The target is cytochrome c from a Gammaproteobacteria bacterium: MSSHFWPCAALALLAAGALGETVSESPDAAVARYDYLLHCAGCHLADGSGAPPEVPPLRSMARLAAMPDGRDYLVRVPEVAQAPLRNARLANLLNWALQEFSRDKSPAGFRPLSAKEVGDARRRILKDPLRTRAEILEAAR

The starting design is a 92-residue minibinder: MSIAEKVRKFLRSVKKYFDRRTRKLYRELARGFKEAIREYVEKGLSLQEILELMNEIYSKVRKKLAALGARKQIRALRKAYMKLLKEIRKSQ

In silico complex, binder last:
Amino acid sequence: MSSHFWPCAALALLAAGALGETVSESPDAAVARYDYLLHCAGCHLADGSGAPPEVPPLRSMARLAAMPDGRDYLVRVPEVAQAPLRNARLANLLNWALQEFSRDKSPAGFRPLSAKEVGDARRRILKDPLRTRAEILEAAR
Amino acid sequence: MSIAEKVRKFLRSVKKYFDRRTRKLYRELARGFKEAIREYVEKGLSLQEILELMNEIYSKVRKKLAALGARKQIRALRKAYMKLLKEIRKSQ
Repeated sequence: MSSHFWPCAALALLAAGALGETVSESPDAAVARYDYLLHCAGCHLADGSGAPPEVPPLRSMARLAAMPDGRDYLVRVPEVAQAPLRNARLANLLNWALQEFSRDKSPAGFRPLSAKEVGDARRRILKDPLRTRAEILEAAR
Repeated sequence: MSIAEKVRKFLRSVKKYFDRRTRKLYRELARGFKEAIREYVEKGLSLQEILELMNEIYSKVRKKLAALGARKQIRALRKAYMKLLKEIRKSQ
């Protein structure tokens, strides 16, 4: 009785550990990657490299998000604010993109964008997003 | 209209913008997209899987066009590809 439970329990623990270490993309990450491919990748490309200067690289998103105005800016870009996605889904996409394309993937204490933050900011669409971006990055210097 | 037919229409719409010096890049784009469609139909790839394949091929060709300074081809390809993605999204 006990020997049968011991081998089964040990095998189950090893399988769970292996599954945990090799866990595929979460459901929220899979949705975000799908949304990125449909709404963003045509301009920013699969790797987020864009086409500077007109289409900025997404590797700067973490640096922008670290600035008070930068979190707001990421949502207020016209193509982002006007994307046909509900607030929670747009927040999921933006949070995923920050992790996906940032050079600095350390756990730097970044607070995820909330659906409420996104909903409030997306109503205030930027007229000149490239100028605003440059101003934020200059101030972060 | 099926995703395969949408992709064929996309390829036809951009072909005329490619010239002698970019012709090999059009062939790379077309070969890659046709292979992706074949795998989609024959192997039952998900919509997300074919989008990933297409975006990788598109991104590679976009970067090669940029290295050639082929700005006309870049603009035409981007516009047509964004239209393709919009049509795929609306059909879902």

The site runs along a helical stretch of the target, including Arg33, Tyr34, Leu37, Leu38 and Gly42, into a loop carrying Leu45, Ala46 and Asp47. It is largely nonpolar, with a charged residue at each end, and the binder covers it with helices 3 and 4. Every structure and binding outcome here comes from computation, and none from measurement.

Each trial alters the current lead, which at first is the starting design.

## Trial 1: Lys63

Binder Lys63, in helix 3, rests against target Leu45 and forms a salt bridge with target Asp47. What happens on changing lysine 63 to tyrosine?

Prediction: The variant is predicted to bind far more weakly, and it cannot be placed reliably on the target. Tyrosine has no positive charge to offer the aspartate, and its rigid ring may fit the loop poorly.

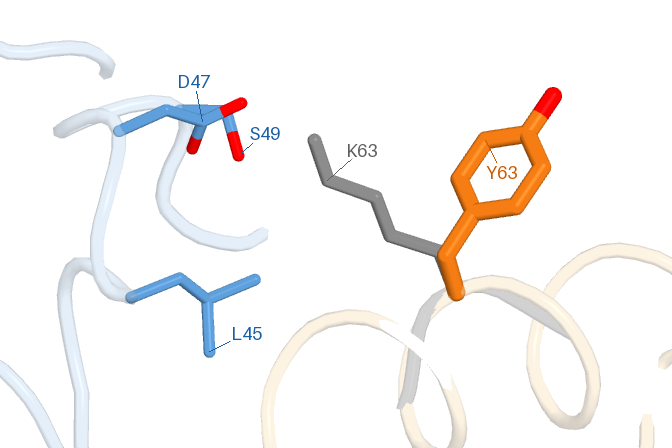
Lysine 63 to tyrosine, overlaid on the earlier pose, with the old side chain gray, the new one orange, and target Leu45, Asp47 and Ser49 blue. These views use one predicted model apiece and draw its polar contacts as dashes; only those that persist from model to model count as bonds in the text.

## Trial 2: Ile88

Binder Ile88, in helix 4, has no lasting contact with the target. Does changing isoleucine 88 to asparagine matter?

Prediction: Predicted binding is weaker. The asparagine makes no steady contact either, but binder Leu47 and Leu51 lose touch with target Tyr34 and Leu37, respectively, while binder Asn55 gains a hydrogen bond to target Ala46. A polar residue here may unsettle the binder's own packing.

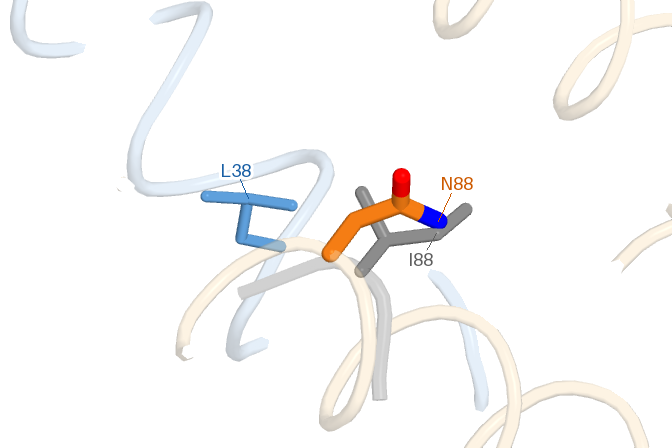
Isoleucine 88 to asparagine, with target Leu38.

## Trial 3: Glu52 and Arg89

Binder Glu52, in helix 3, pairs with target Arg33 and touches Leu37, while binder Arg89, in helix 4, lies against target Leu38 and His39. What follows from changing glutamate 52 to aspartate and arginine 89 to glutamine?

Prediction: Predicted binding is much weaker. The salt bridge and the contact with target Leu38 survive, but the new residues miss target Leu37 and His39, and binder Leu51 also loses target Leu37. Shorter reach may be responsible, though neither replacement is tested alone.

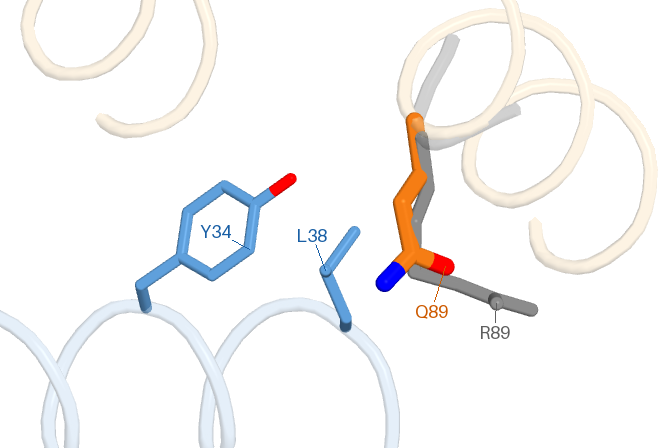
Arginine 89 to glutamine near target Tyr34 and Leu38, with the old binder overlaid on the new pose.

## Trial 4: Tyr58

Binder Tyr58, in helix 3, covers target Gly42 and Leu45 and hydrogen-bonds to that glycine's backbone. How does changing tyrosine 58 to lysine affect binding?

Prediction: The design is predicted to bind much more weakly, and no dependable binding arrangement emerges. Glycine leaves room for a flat ring to lie close to the backbone, and a flexible, charged lysine probably fills that space badly.

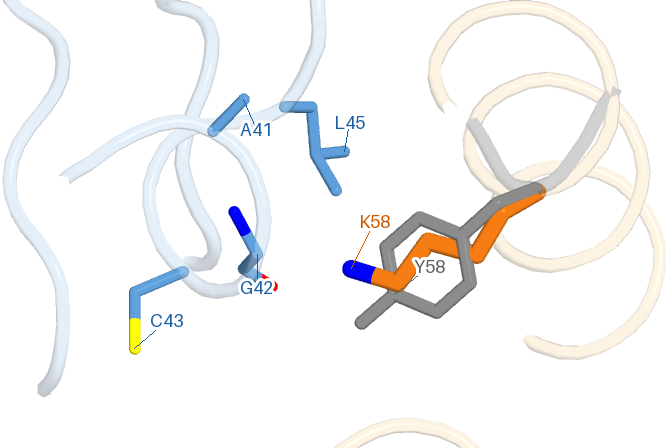
Tyrosine 58 to lysine, overlaid on the earlier pose, with target Ala41, Gly42, Cys43 and Leu45.

## Trial 5: Asn55 and Met82

Binder Asn55, in helix 3, touches target Leu37, and binder Met82, in helix 4, meets target Gly42 and Cys43. What comes of changing asparagine 55 to glutamate and methionine 82 to glutamate?

Prediction: Predicted binding is far weaker, and the binder's placement becomes uncertain. Burying negative charges against this uncharged surface is probably costly, but the two effects cannot be separated.

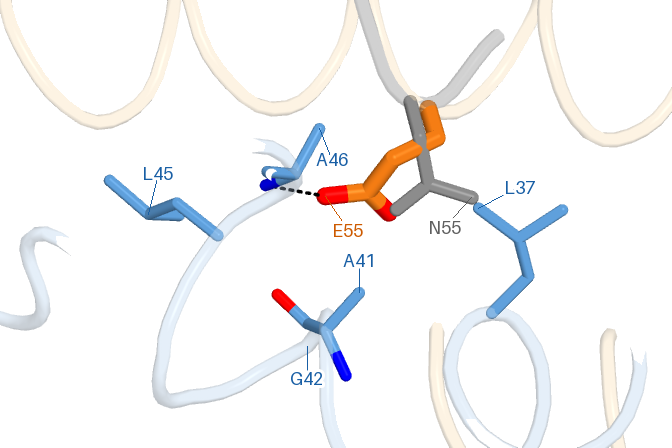
Asparagine 55 to glutamate, with target Leu37, Ala41 and Ala46.

## Trial 6: Leu51

Binder Leu51, in helix 3, sits among target Tyr34, Leu37 and Leu38. What is the effect of changing leucine 51 to phenylalanine?

Prediction: This variant is predicted to bind far more weakly. The ring keeps target Tyr34 and Leu38 but loses Leu37. Farther along, binder Tyr58 leaves target Leu45 and binder Arg78 reaches target Cys43, suggesting that the extra bulk shifts how the binder sits.

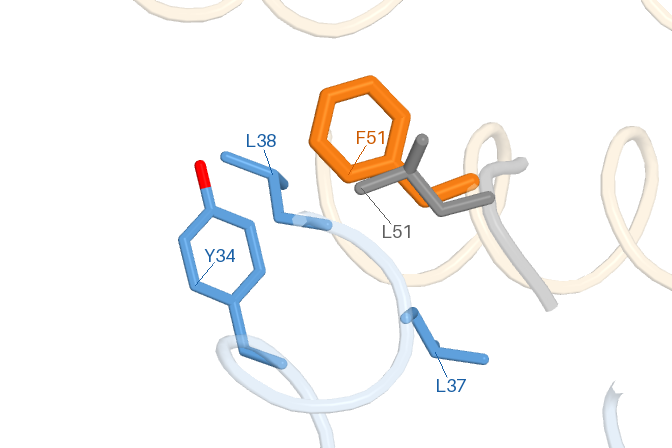
Leucine 51 to phenylalanine, with target Tyr34, Leu37 and Leu38.

## Trial 7: Arg89

Binder Arg89 lies against target Leu38 and His39. What if the only replacement is arginine 89 to histidine?

Prediction: Predicted binding is essentially unchanged, and the current lead keeps arginine. Histidine holds target Leu38 but not His39, and binder Leu51 loses target Leu37. Both lost contacts therefore seem dispensable, so their loss probably does not explain trial 3.

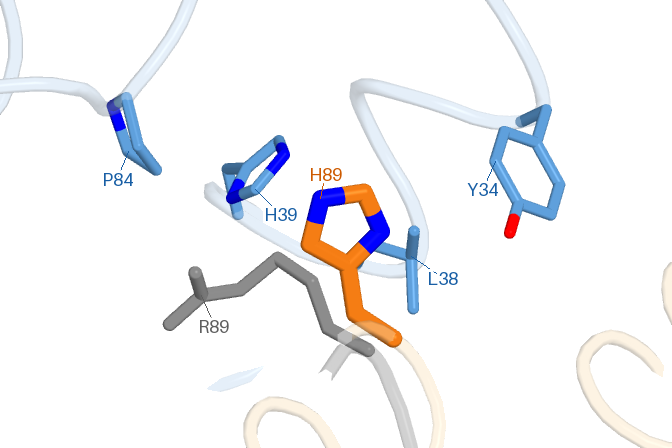
Arginine 89 to histidine, with target Tyr34, Leu38, His39 and Pro84.

## Trial 8: Leu51

Target Tyr34, Leu37 and Leu38 surround binder Leu51. How does the design respond to changing leucine 51 to arginine?

Prediction: It is predicted to bind much more weakly, with no trustworthy position on the target. The likely problem is a long, charged side chain entering a hydrophobic patch.

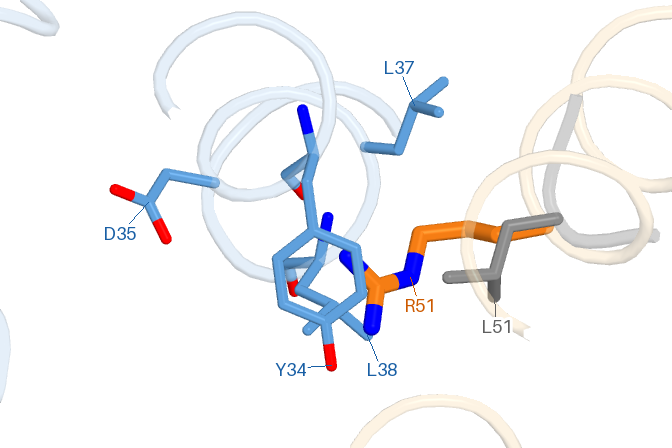
Leucine 51 to arginine, overlaid on the earlier pose, with target Tyr34, Asp35, Leu37 and Leu38.

## Trial 9: Gly44

Binder Gly44 lies in a loop and makes no steady target contact. What does changing glycine 44 to lysine do?

Prediction: The variant is predicted to bind more tightly and becomes the current lead. The lysine forms no lasting contact, and binder Leu47 loses target Tyr34, so the contacts do not explain the gain.

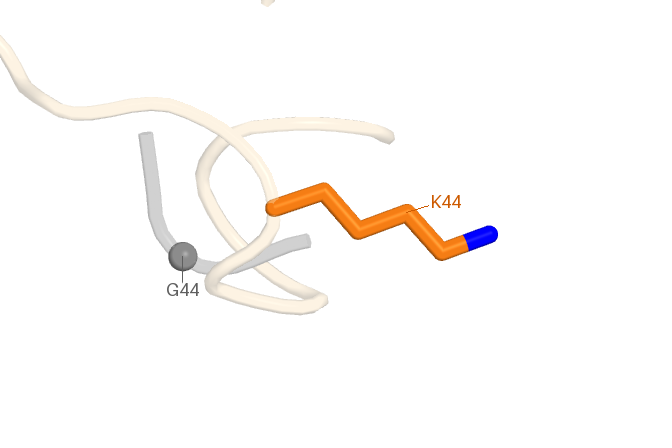
Glycine 44 to lysine, with no target residue near enough to show.

## Trial 10: Leu53

Binder Leu53 belongs to helix 3 but has no regular contact with the target. How does changing leucine 53 to arginine turn out?

Prediction: Predicted binding is stronger, and Arg53 joins Lys44 in the current lead. The arginine does not engage the target, but binder Asn55 gains a hydrogen bond to the backbone of target Ala46. The benefit may be indirect, through a small adjustment of the helix.

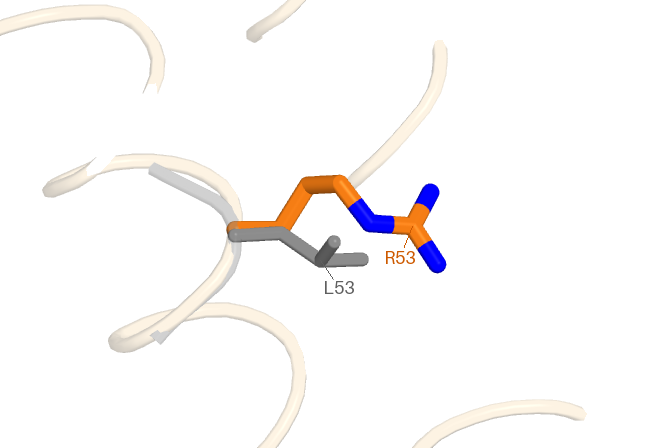
Leucine 53 to arginine, with no target residue close enough to draw.

## Trial 11: Tyr17

Binder Tyr17, in helix 1, lies away from the target. Does changing tyrosine 17 to serine make a difference?

Prediction: The design is predicted to bind more weakly. Serine also stays clear of the target, yet binder Asn55 loses both its packing and its hydrogen bond with target Ala46. The ring may help support the binder's fold.

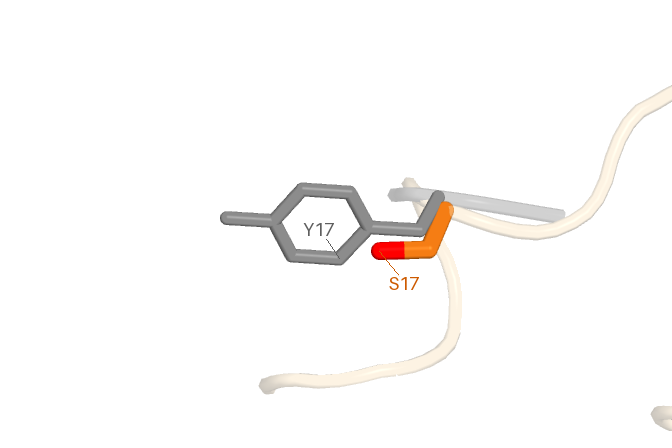
Tyrosine 17 to serine, with no target residue in range.

## Trial 12: Tyr58

Binder Tyr58 lies over target Gly42 and Leu45, bonding to the glycine's backbone. What results from changing tyrosine 58 to asparagine?

Prediction: Predicted binding is far weaker. Asparagine only grazes target Leu45, while binder Asn55 and Ser59 lose target Ala46 and Leu45, respectively. Together with trial 4, this suggests that the position needs tyrosine's combination of reach, flat surface and hydrogen bonding.

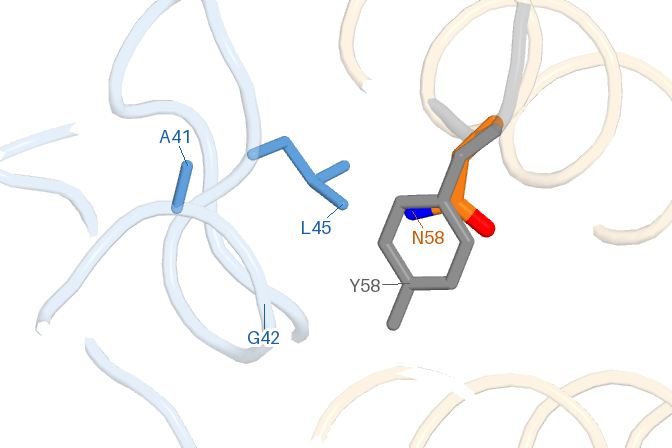
Tyrosine 58 to asparagine, with target Ala41, Gly42 and Leu45.

## Trial 13: Leu51

In the current lead, binder Leu51 touches target Tyr34 and Leu38. What happens on changing leucine 51 to tyrosine?

Prediction: The variant is predicted to bind much more weakly. Tyrosine keeps both contacts, but binder Asn55 parts from target Ala46. Phenylalanine, arginine and tyrosine are all larger than leucine, so limited room could account for all three results.

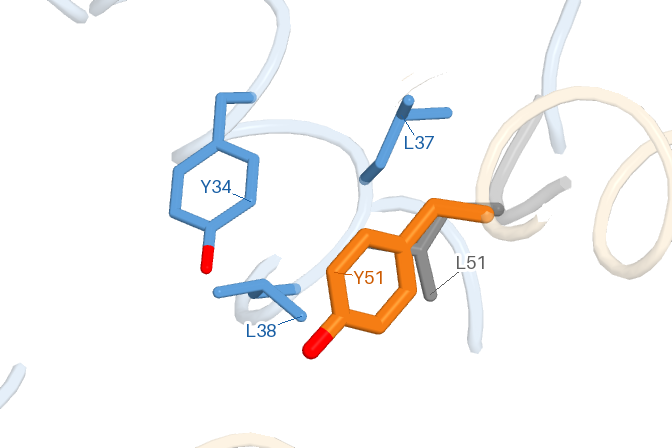
Leucine 51 to tyrosine, with target Tyr34, Leu37 and Leu38.

## Trial 14: Asn55

Binder Asn55 now touches target Leu37 and Ala46 and hydrogen-bonds to the alanine's backbone. How does changing asparagine 55 to methionine affect the design?

Prediction: Predicted binding is weaker. Methionine touches both residues and adds target Ala41, but the hydrogen bond disappears, and binder Tyr81 loses target Gly42. Extra nonpolar contact apparently does not make up for the fit of a compact amide.

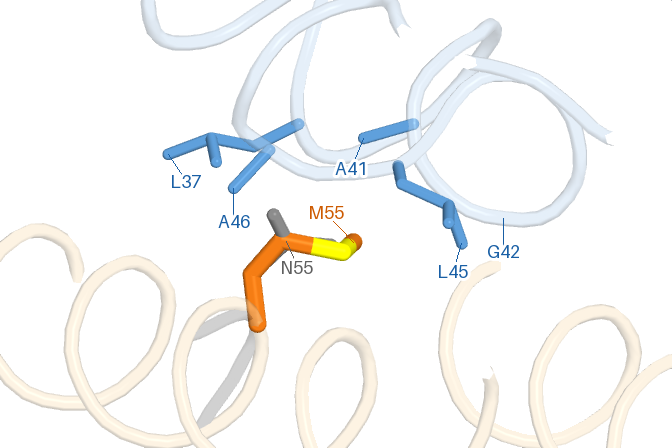
Asparagine 55 to methionine, with target Leu37, Ala41, Gly42 and Ala46.

## Trial 15: Ala66

Binder Ala66, in helix 3, has no persistent target contact. What comes of changing alanine 66 to glutamate?

Prediction: This design is predicted to bind more weakly. Glutamate just brushes target Ala51, and binder Glu52 gains packing against target Arg33. These contacts offer no clear reason for the decline.

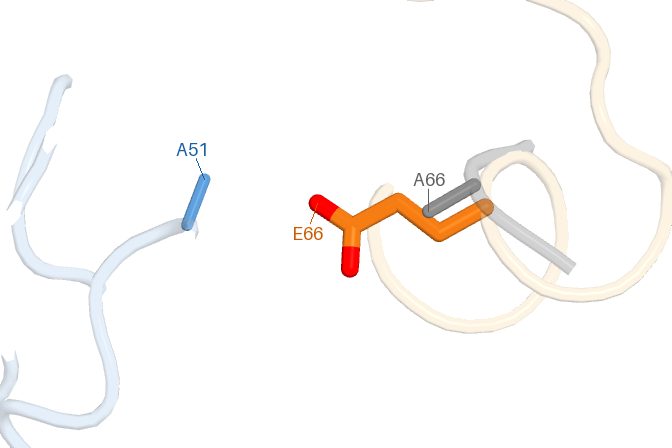
Alanine 66 to glutamate, with target Ala51.

## Trial 16: Ser59

Binder Ser59, in helix 3, sits against target Leu45 and hydrogen-bonds to the backbone of target Ala46. What follows from changing serine 59 to glutamine?

Prediction: Predicted binding is much weaker. Glutamine keeps those contacts and adds packing and a backbone hydrogen bond with target Asp47. However, binder Asn55 loses target Ala46 and binder Tyr81 loses target Gly42, so the longer side chain may prop the surfaces apart.

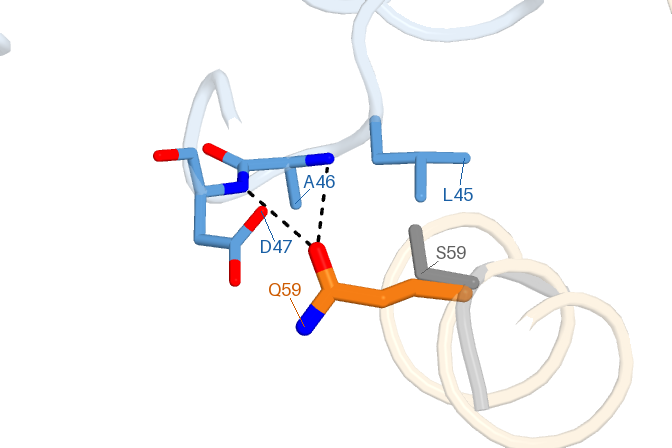
Serine 59 to glutamine, with target Leu45, Ala46 and Asp47.

## Trial 17: Asn55

Binder Asn55 meets target Leu37 and Ala46, with a hydrogen bond to the latter's backbone. What does changing asparagine 55 to aspartate do?

Prediction: The variant is predicted to bind far more weakly. Aspartate makes the same contacts, although binder Ser59 loses target Leu45. Since the shape hardly changes, the likely cost is burying a charge, which would also fit trial 5.

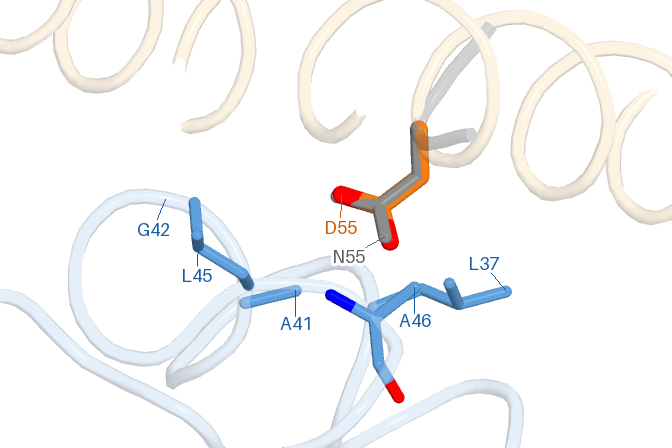
Asparagine 55 to aspartate, with target Leu37, Leu45 and Ala46.

## Trial 18: Gln48 and Arg62

In helix 3, binder Gln48 touches target Tyr34, while binder Arg62 rests on target Leu45 and hydrogen-bonds to the backbone of target Gly42. What is the effect of changing glutamine 48 to methionine and arginine 62 to glutamine?

Prediction: The design is predicted to bind more tightly, and both replacements enter the current lead. Methionine spreads across target Arg33, Tyr34 and Leu37, while glutamine keeps target Leu45 without the hydrogen bond. Binder Glu52 loses target Leu37, and binder Asn55 loses its hydrogen bond. Broader nonpolar packing may outweigh these losses, but neither replacement can be credited alone.

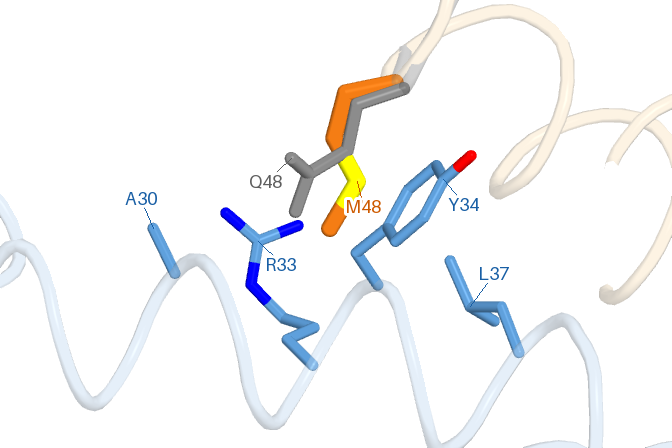
Glutamine 48 to methionine, with target Ala30, Arg33, Tyr34 and Leu37.

## What the target wants

The best design overall comes from trial 18: MSIAEKVRKFLRSVKKYFDRRTRKLYRELARGFKEAIREYVEKKLSLMEILERMNEIYSKVQKKLAALGARKQIRALRKAYMKLLKEIRKSQ

It carries Lys44, Met48, Arg53 and Gln62. Its interface is modelled with confidence, and it is predicted to bind far more tightly than the starting design.

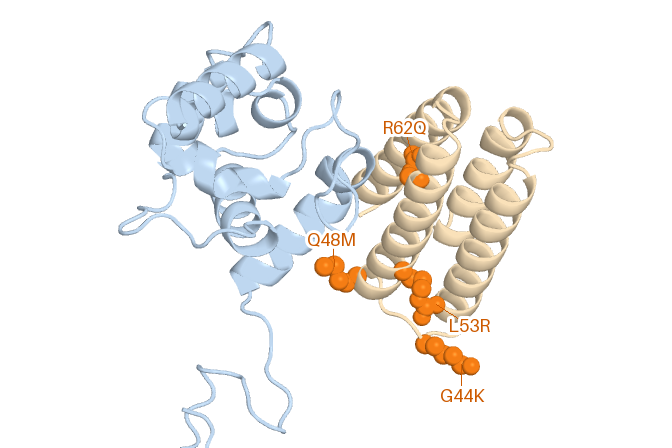
The final complex, with the target pale blue, the binder pale orange and side chains that differ from the start as orange spheres.

The predictions favor a close fit along binder helix 3. They prefer leucine at 51 against target Tyr34 and Leu38, a compact, neutral asparagine at 55, and tyrosine at 58 over target Gly42. At the target's loop, they favor a small serine at binder position 59 and a positive lysine at 63, paired with target Asp47.

Binder Met48 and Gln62 are favored as a pair, and binder Glu52 retains its salt bridge with target Arg33. On helix 4, binder Arg78, Tyr81, Met82, Leu85 and Arg89 complete the interface, with histidine tolerated at 89. Away from the contacts, the predictions favor binder Lys44 and Arg53 and keeping Tyr17 and Ile88.

They argue against larger side chains at binder positions 51 and 59, negative charge at 55 or 66, and giving up the tyrosine at 58 or the lysine at 63. A replacement that adds contacts of its own can still weaken predicted binding, so the fit of its neighbors deserves equal attention.